# Minibinder variants against a Bacteroidota LuxR family regulatory protein

Target sequence: MEILESFMPRIGIEKAATLLSRREREILNLIINGYTNSEIAGLLFVSCRTVDTHRQNILAKLGARNTAVLVRFAVENCTCLGLTPC

Starting binder sequence: PSAREELLDLLSNVEWIIKTFLKRAKSYKGDKDFYMKNSRRIVKNVLEKFNDGSPVISRLIRILKGGDTYKEAKRKLKEALKIIKKEIKRLQ

The predicted pose of the binder on its target:
Amino acid sequence: MEILESFMPRIGIEKAATLLSRREREILNLIINGYTNSEIAGLLFVSCRTVDTHRQNILAKLGARNTAVLVRFAVENCTCLGLTPC
Amino acid sequence: PSAREELLDLLSNVEWIIKTFLKRAKSYKGDKDFYMKNSRRIVKNVLEKFNDGSPVISRLIRILKGGDTYKEAKRKLKEALKIIKKEIKRLQ
Repeated sequence: MEILESFMPRIGIEKAATLLSRREREILNLIINGYTNSEIAGLLFVSCRTVDTHRQNILAKLGARNTAVLVRFAVENCTCLGLTPC
Repeated sequence: PSAREELLDLLSNVEWIIKTFLKRAKSYKGDKDFYMKNSRRIVKNVLEKFNDGSPVISRLIRILKGGDTYKEAKRKLKEALKIIKKEIKRLQ
């Protein structure tokens, strides 16, 4: 069956953009550019706990089991997600 | 999934990420120091977020500290990649 394909986002970046809120996309961009939760919290003027909550929501919406899966998806779609390096 | 399976999945994805960054570095036309430093920071951050306390993850995180030039960051990523490949074989 397609279990392995379902744990990695395969529906394309357009659907990912639809599922994620504007704040979630902003946080995703910072995660995939190597910022820590502390750095993101500082940049966005929120608590680290708030960043963690957003990260968990992003993982759930994209079907990613962990941040490595998320980053791999981002590297595969790097232009759309603002990943540096691409 | 067991702790072993979770670690194997994490390391397999990190292996892919590092290989991809190193390959793309060959044709990257911008600031190579920034490119490779950022690649190192991304990989370190992924490992830190996973950090299950296992010695291999701690070792990888330590290796990936610092290294702000292309040469240094590339060396650190290549060293991390060797350790990751070995650990994947052990876990299989």

All complexes were modelled, so structures and binding outcomes alike are predictions rather than measurements.

## N38I + E48L

On binder helix 2, Asn38 hydrogen-bonded to the backbone of target Thr84, while Glu48 only grazed target Thr36. The variant ranked level with the starting design, which remained the template, the best design so far. Ile38 lay against target Asn33 and Leu48 found no lasting partner, suggesting that the hydrogen bond was dispensable.

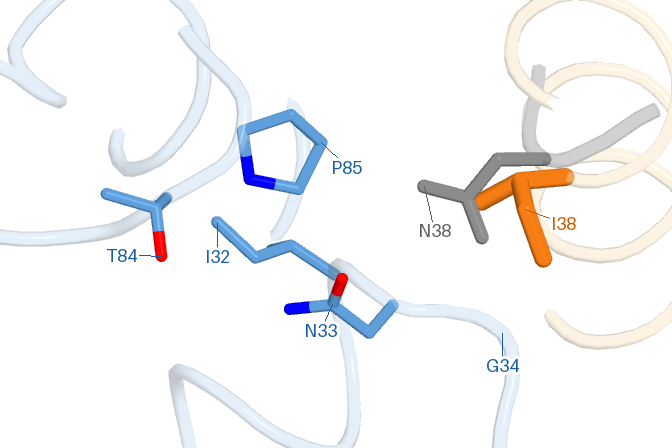
N38I near target Asn33 and Thr84, with the old side chain gray, the new one orange and target residues blue. Only one of the repeated predictions is pictured each time, with dashes for its possible hydrogen bonds; the text counts only contacts that most of the models share.

## K49D

Binder Lys49, on helix 2, formed a salt bridge with target Asp52 but lay against the like-charged Arg55. Reversing its charge made no real difference by the score, and the template stood. The pose shifted, and Asp49 paired with target Arg55 and hydrogen-bonded to Thr67, apparently trading one salt bridge for another.

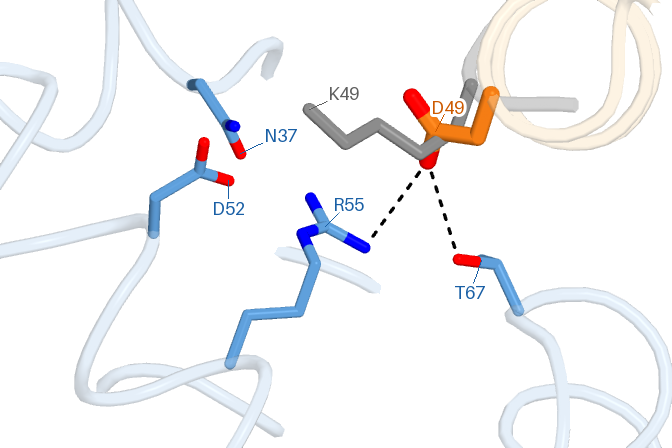
K49D with target Asp52, Arg55 and Thr67.

## I17V + K49E

Ile17 on binder helix 1 rested against target Val71 and Arg72, and Lys49 was paired with target Asp52. Changing both was expected neither to help nor to hurt, so neither change was kept. Val17 retained the same partners. Glu49 hydrogen-bonded to target Thr67, perhaps offsetting repulsion from nearby Asp52.

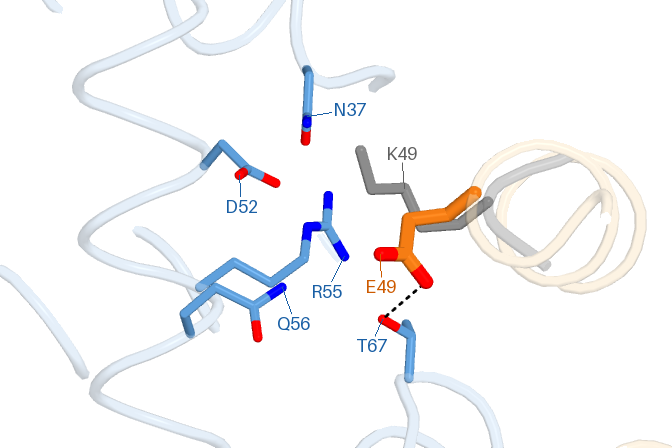
K49E beside target Asp52, Arg55 and Thr67.

## D9P + N45E

Binder Asp9, on helix 1, made a salt bridge to target Arg65 and a hydrogen bond to Asn66. On helix 2, Asn45 bonded to the backbone of target Tyr35. The variant ranked far lower and was dropped. It could not be placed reliably; proline may have disrupted the helix, though Glu45 could also have been responsible.

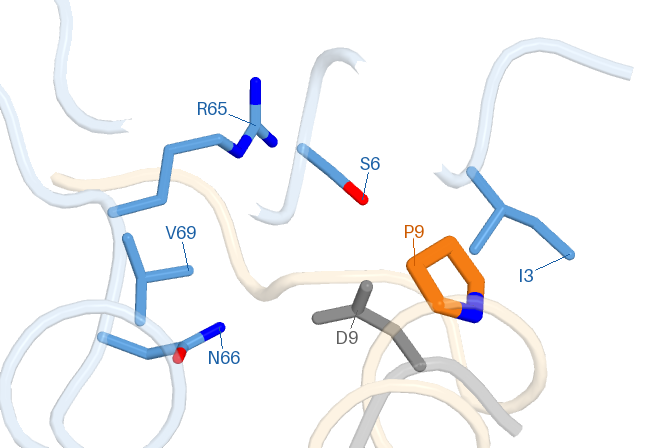
D9P near target Arg65 and Asn66.

## R41K

Arg41 on binder helix 2 formed a salt bridge with target Glu39. Lysine was equivalent by the score, and the template kept arginine. Lys41 merely brushed target Gly34, so the bridge probably contributed little.

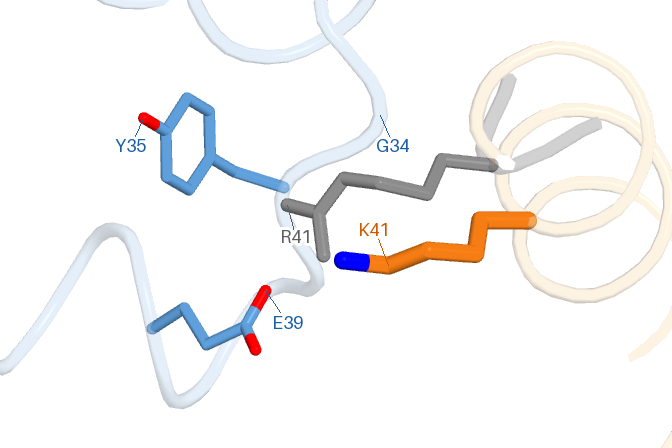
R41K with target Gly34 and Glu39.

## D9Y + W16K

Along binder helix 1, Asp9 engaged target Arg65 and Asn66, while Trp16 covered target Arg72, Val75 and Glu76. Replacing both was expected to hurt greatly, and the template stayed. No dependable binding geometry emerged. Losing the broad indole surface was a plausible cause, but could not be separated from adding tyrosine.

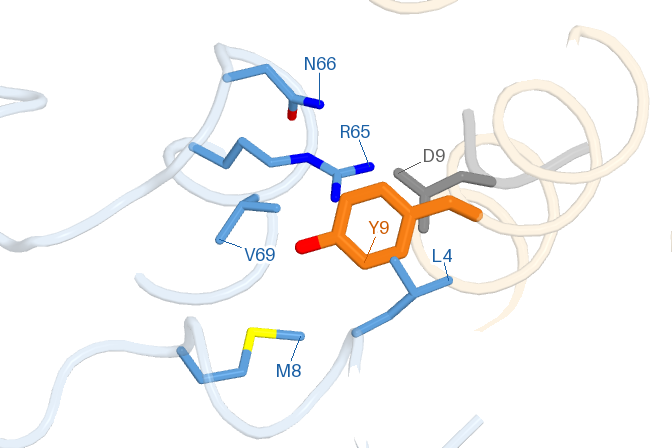
D9Y among target Arg65, Asn66 and Val69.

## I17W + F21I

Binder Ile17 touched target Val71 and Arg72, and Phe21, a turn along helix 1, touched target Val75 and Pro85. This variant was far inferior by the score and was discarded. Its placement was uncertain. Tryptophan may have crowded a snug site, or isoleucine may have substituted poorly for the ring.

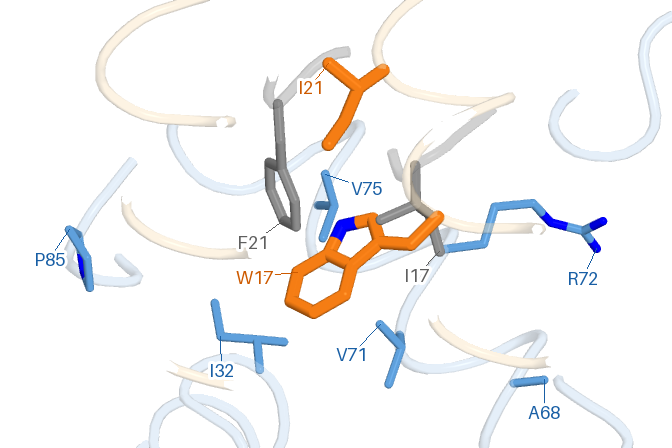
I17W + F21I with target Val71, Arg72, Val75 and Pro85.

## D9E

This change lengthened binder Asp9, the partner of target Arg65 and Asn66, by one methylene. The ranking hardly moved, and aspartate stayed. Glu9 preserved the salt bridge and hydrogen-bonded to target Ser6 instead of Asn66, seemingly an even exchange.

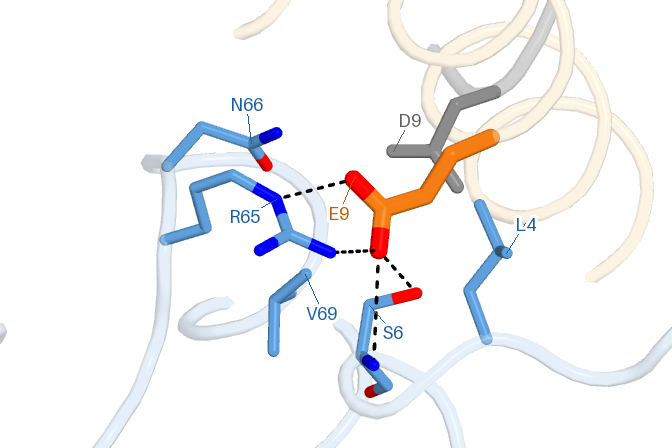
D9E near target Ser6, Arg65 and Asn66.

## N13W + R24E

On binder helix 1, Asn13 sat against target Ala68 and hydrogen-bonded to Arg72, while binder Arg24 bonded to the backbone of target Val75. The pair ranked far below the template and was rejected. The model gave no trustworthy pose. Tryptophan may have been too large, and glutamate cannot ordinarily donate a hydrogen bond to a backbone carbonyl; either could have mattered.

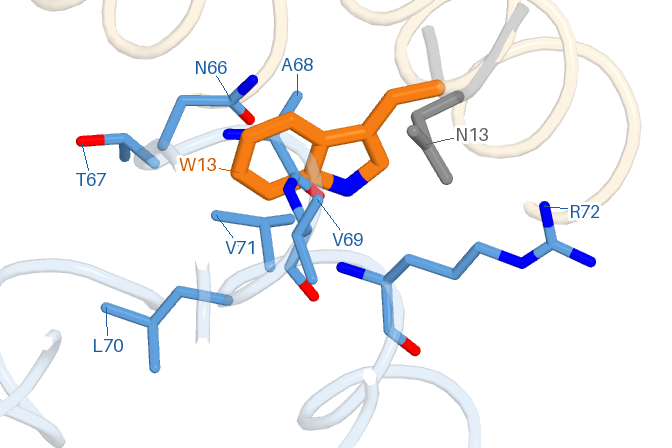
N13W laid onto the template's pose, with target Ala68, Val69 and Arg72.

## F21D

Binder Phe21, which contacted target Val75 and Pro85, became aspartate. This change alone was expected to hurt severely and was not kept. The binder's position became uncertain, probably because a short, charged group is costly to strip of water and cannot cover a nonpolar patch.

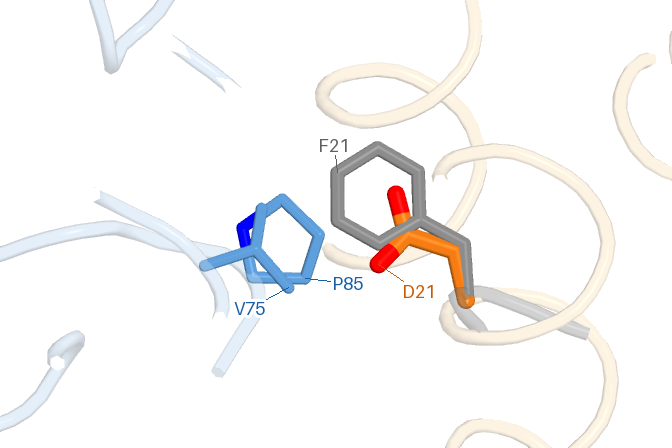
F21D laid onto the template's pose, beside target Val75 and Pro85.

## D9W + N38T

Binder Asp9 had polar links to target Arg65 and Asn66, as binder Asn38 did to the backbone of target Thr84. The variant was inferior by the score, leaving the template in place. Trp9 lay against target Leu4, Arg65 and Val69, and Thr38 against target Pro85. Elsewhere, binder Asn13 lost target Ala68 and binder Asn45 lost its backbone bond, so the new packing may have disturbed the wider fit.

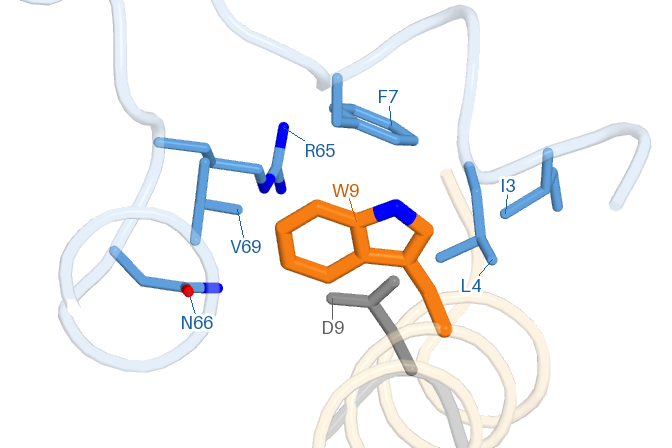
D9W with target Leu4, Arg65 and Val69.

## D9A + Y35R

Here alanine replaced binder Asp9, next to target Arg65 and Asn66, and arginine replaced binder Tyr35, which touched target Pro85 from helix 2. The variant ranked about equal and was not adopted. Ala9 made no persistent contact, while Arg35 still touched target Pro85 and bonded to the Cys86 backbone. The Asp9 contacts appeared optional, unless Arg35 compensated.

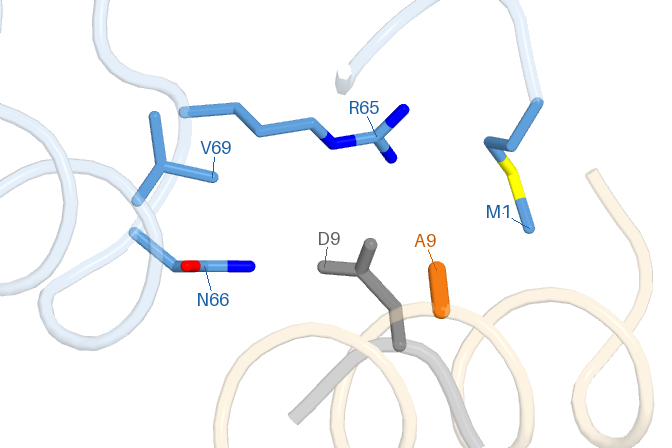
D9A near target Arg65 and Asn66.

## W16G

Glycine removed the binder Trp16 side chain that spanned target Arg72, Val75 and Glu76. The result ranked lower, so tryptophan stayed. Gly16 scarcely reached target Arg72, and the hydrogen bond from binder Asn13 to that arginine disappeared. Lost packing and glycine's weak helix propensity probably both contributed.

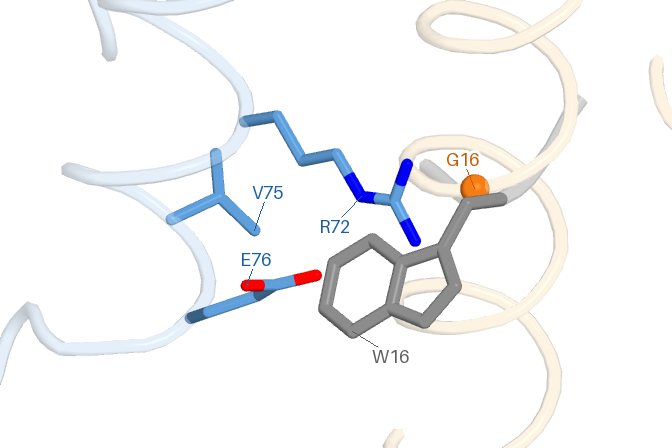
W16G with target Arg72, Val75 and Glu76.

## L10F + N45I

Leu10 on binder helix 1 only skimmed target Asn66 and Ala68, while binder Asn45 bonded to the backbone of target Tyr35. Superior by the score, this variant became the template. Phe10 settled against target Ala68 and Ile45 against target Thr36. Binder Ile17 also reached Ala68, and binder Asn38 bonded to the backbone of target Asn33. Broader nonpolar contact was the likely benefit, although neither change was tested alone.

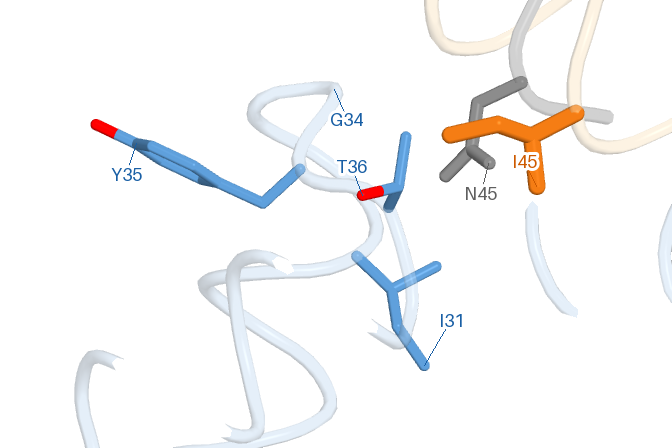
N45I beside target Gly34, Tyr35 and Thr36.

## I42V

Ile42 on binder helix 2 nestled among target Ile32, Asn33, Gly34 and Val71. Shortening it to valine was expected to help, and the change joined the template. Val42 kept the same partners, and binder Arg24 gained a bond to the backbone of target Cys86. The local contacts did not explain the gain, though the smaller residue may have seated more easily.

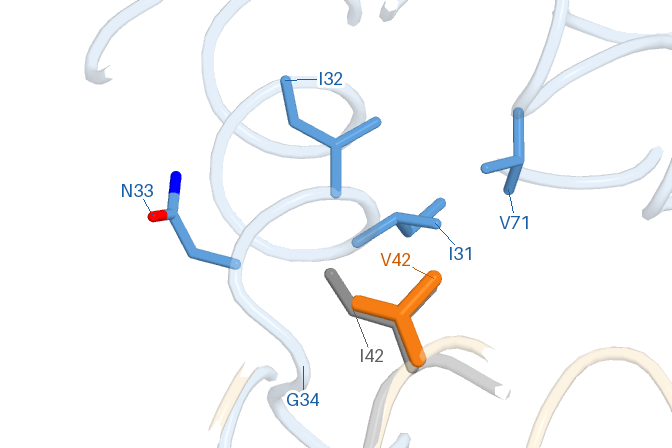
I42V among target Ile32, Asn33, Gly34 and Val71.

## I45N + K49D

In the updated template, binder Ile45 touched target Gly34 and Thr36, and Lys49 met target Asp52, Arg55 and Thr67. The variant was comparable by the score and was not carried forward. Asn45 hydrogen-bonded to the target Gly34 backbone, and Asp49 to target Thr67. This hinted that isoleucine was not essential at position 45, although Asp49 could have masked a loss.

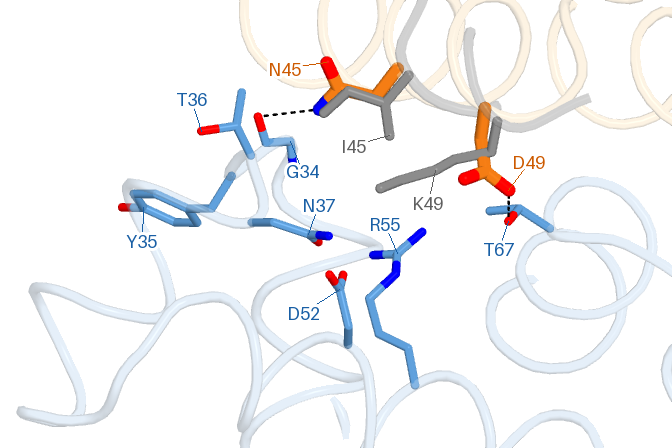
I45N + K49D with target Gly34, Thr36, Arg55 and Thr67.

## L10F + I42V + N45I

The best design overall carried these three changes and ranked far higher than the start, with a confidently predicted interface.

Final binder sequence: PSAREELLDFLSNVEWIIKTFLKRAKSYKGDKDFYMKNSRRVVKIVLEKFNDGSPVISRLIRILKGGDTYKEAKRKLKEALKIIKKEIKRLQ

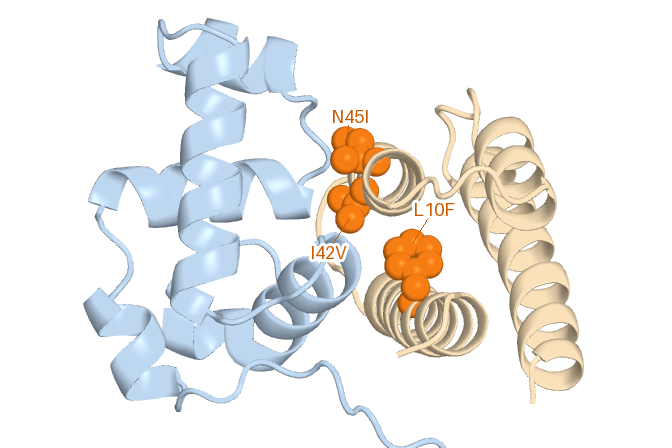
The final complex, with the target pale blue, the binder pale orange and the L10F + I42V + N45I side chains as orange spheres.

## What the predictions favored

The predictions favored two helices presenting a largely nonpolar face. On binder helix 1, Phe10, Trp16, Ile17 and Phe21 covered target Ala68, Val71, Arg72 and Val75, with hydrogen bonds from binder Asn13 and Arg24 alongside. Single changes supported large hydrophobic side chains at positions 16 and 21. On helix 2, compact valine was preferred to isoleucine at 42, facing target Ile32 to Gly34 and Val71. Binder Val46, never varied, packed nearby, and position 45 accepted isoleucine or asparagine.

Salt bridges seemed less important: binder position 49 tolerated either charge, 41 accepted lysine, and 9 accepted glutamate or alanine. The clearest things to avoid were aspartate at 21 and glycine at 16. Tryptophan at 13 or 17, and proline or aromatics at 9, were also suspect, though each was tried only alongside another change that may have caused the drop.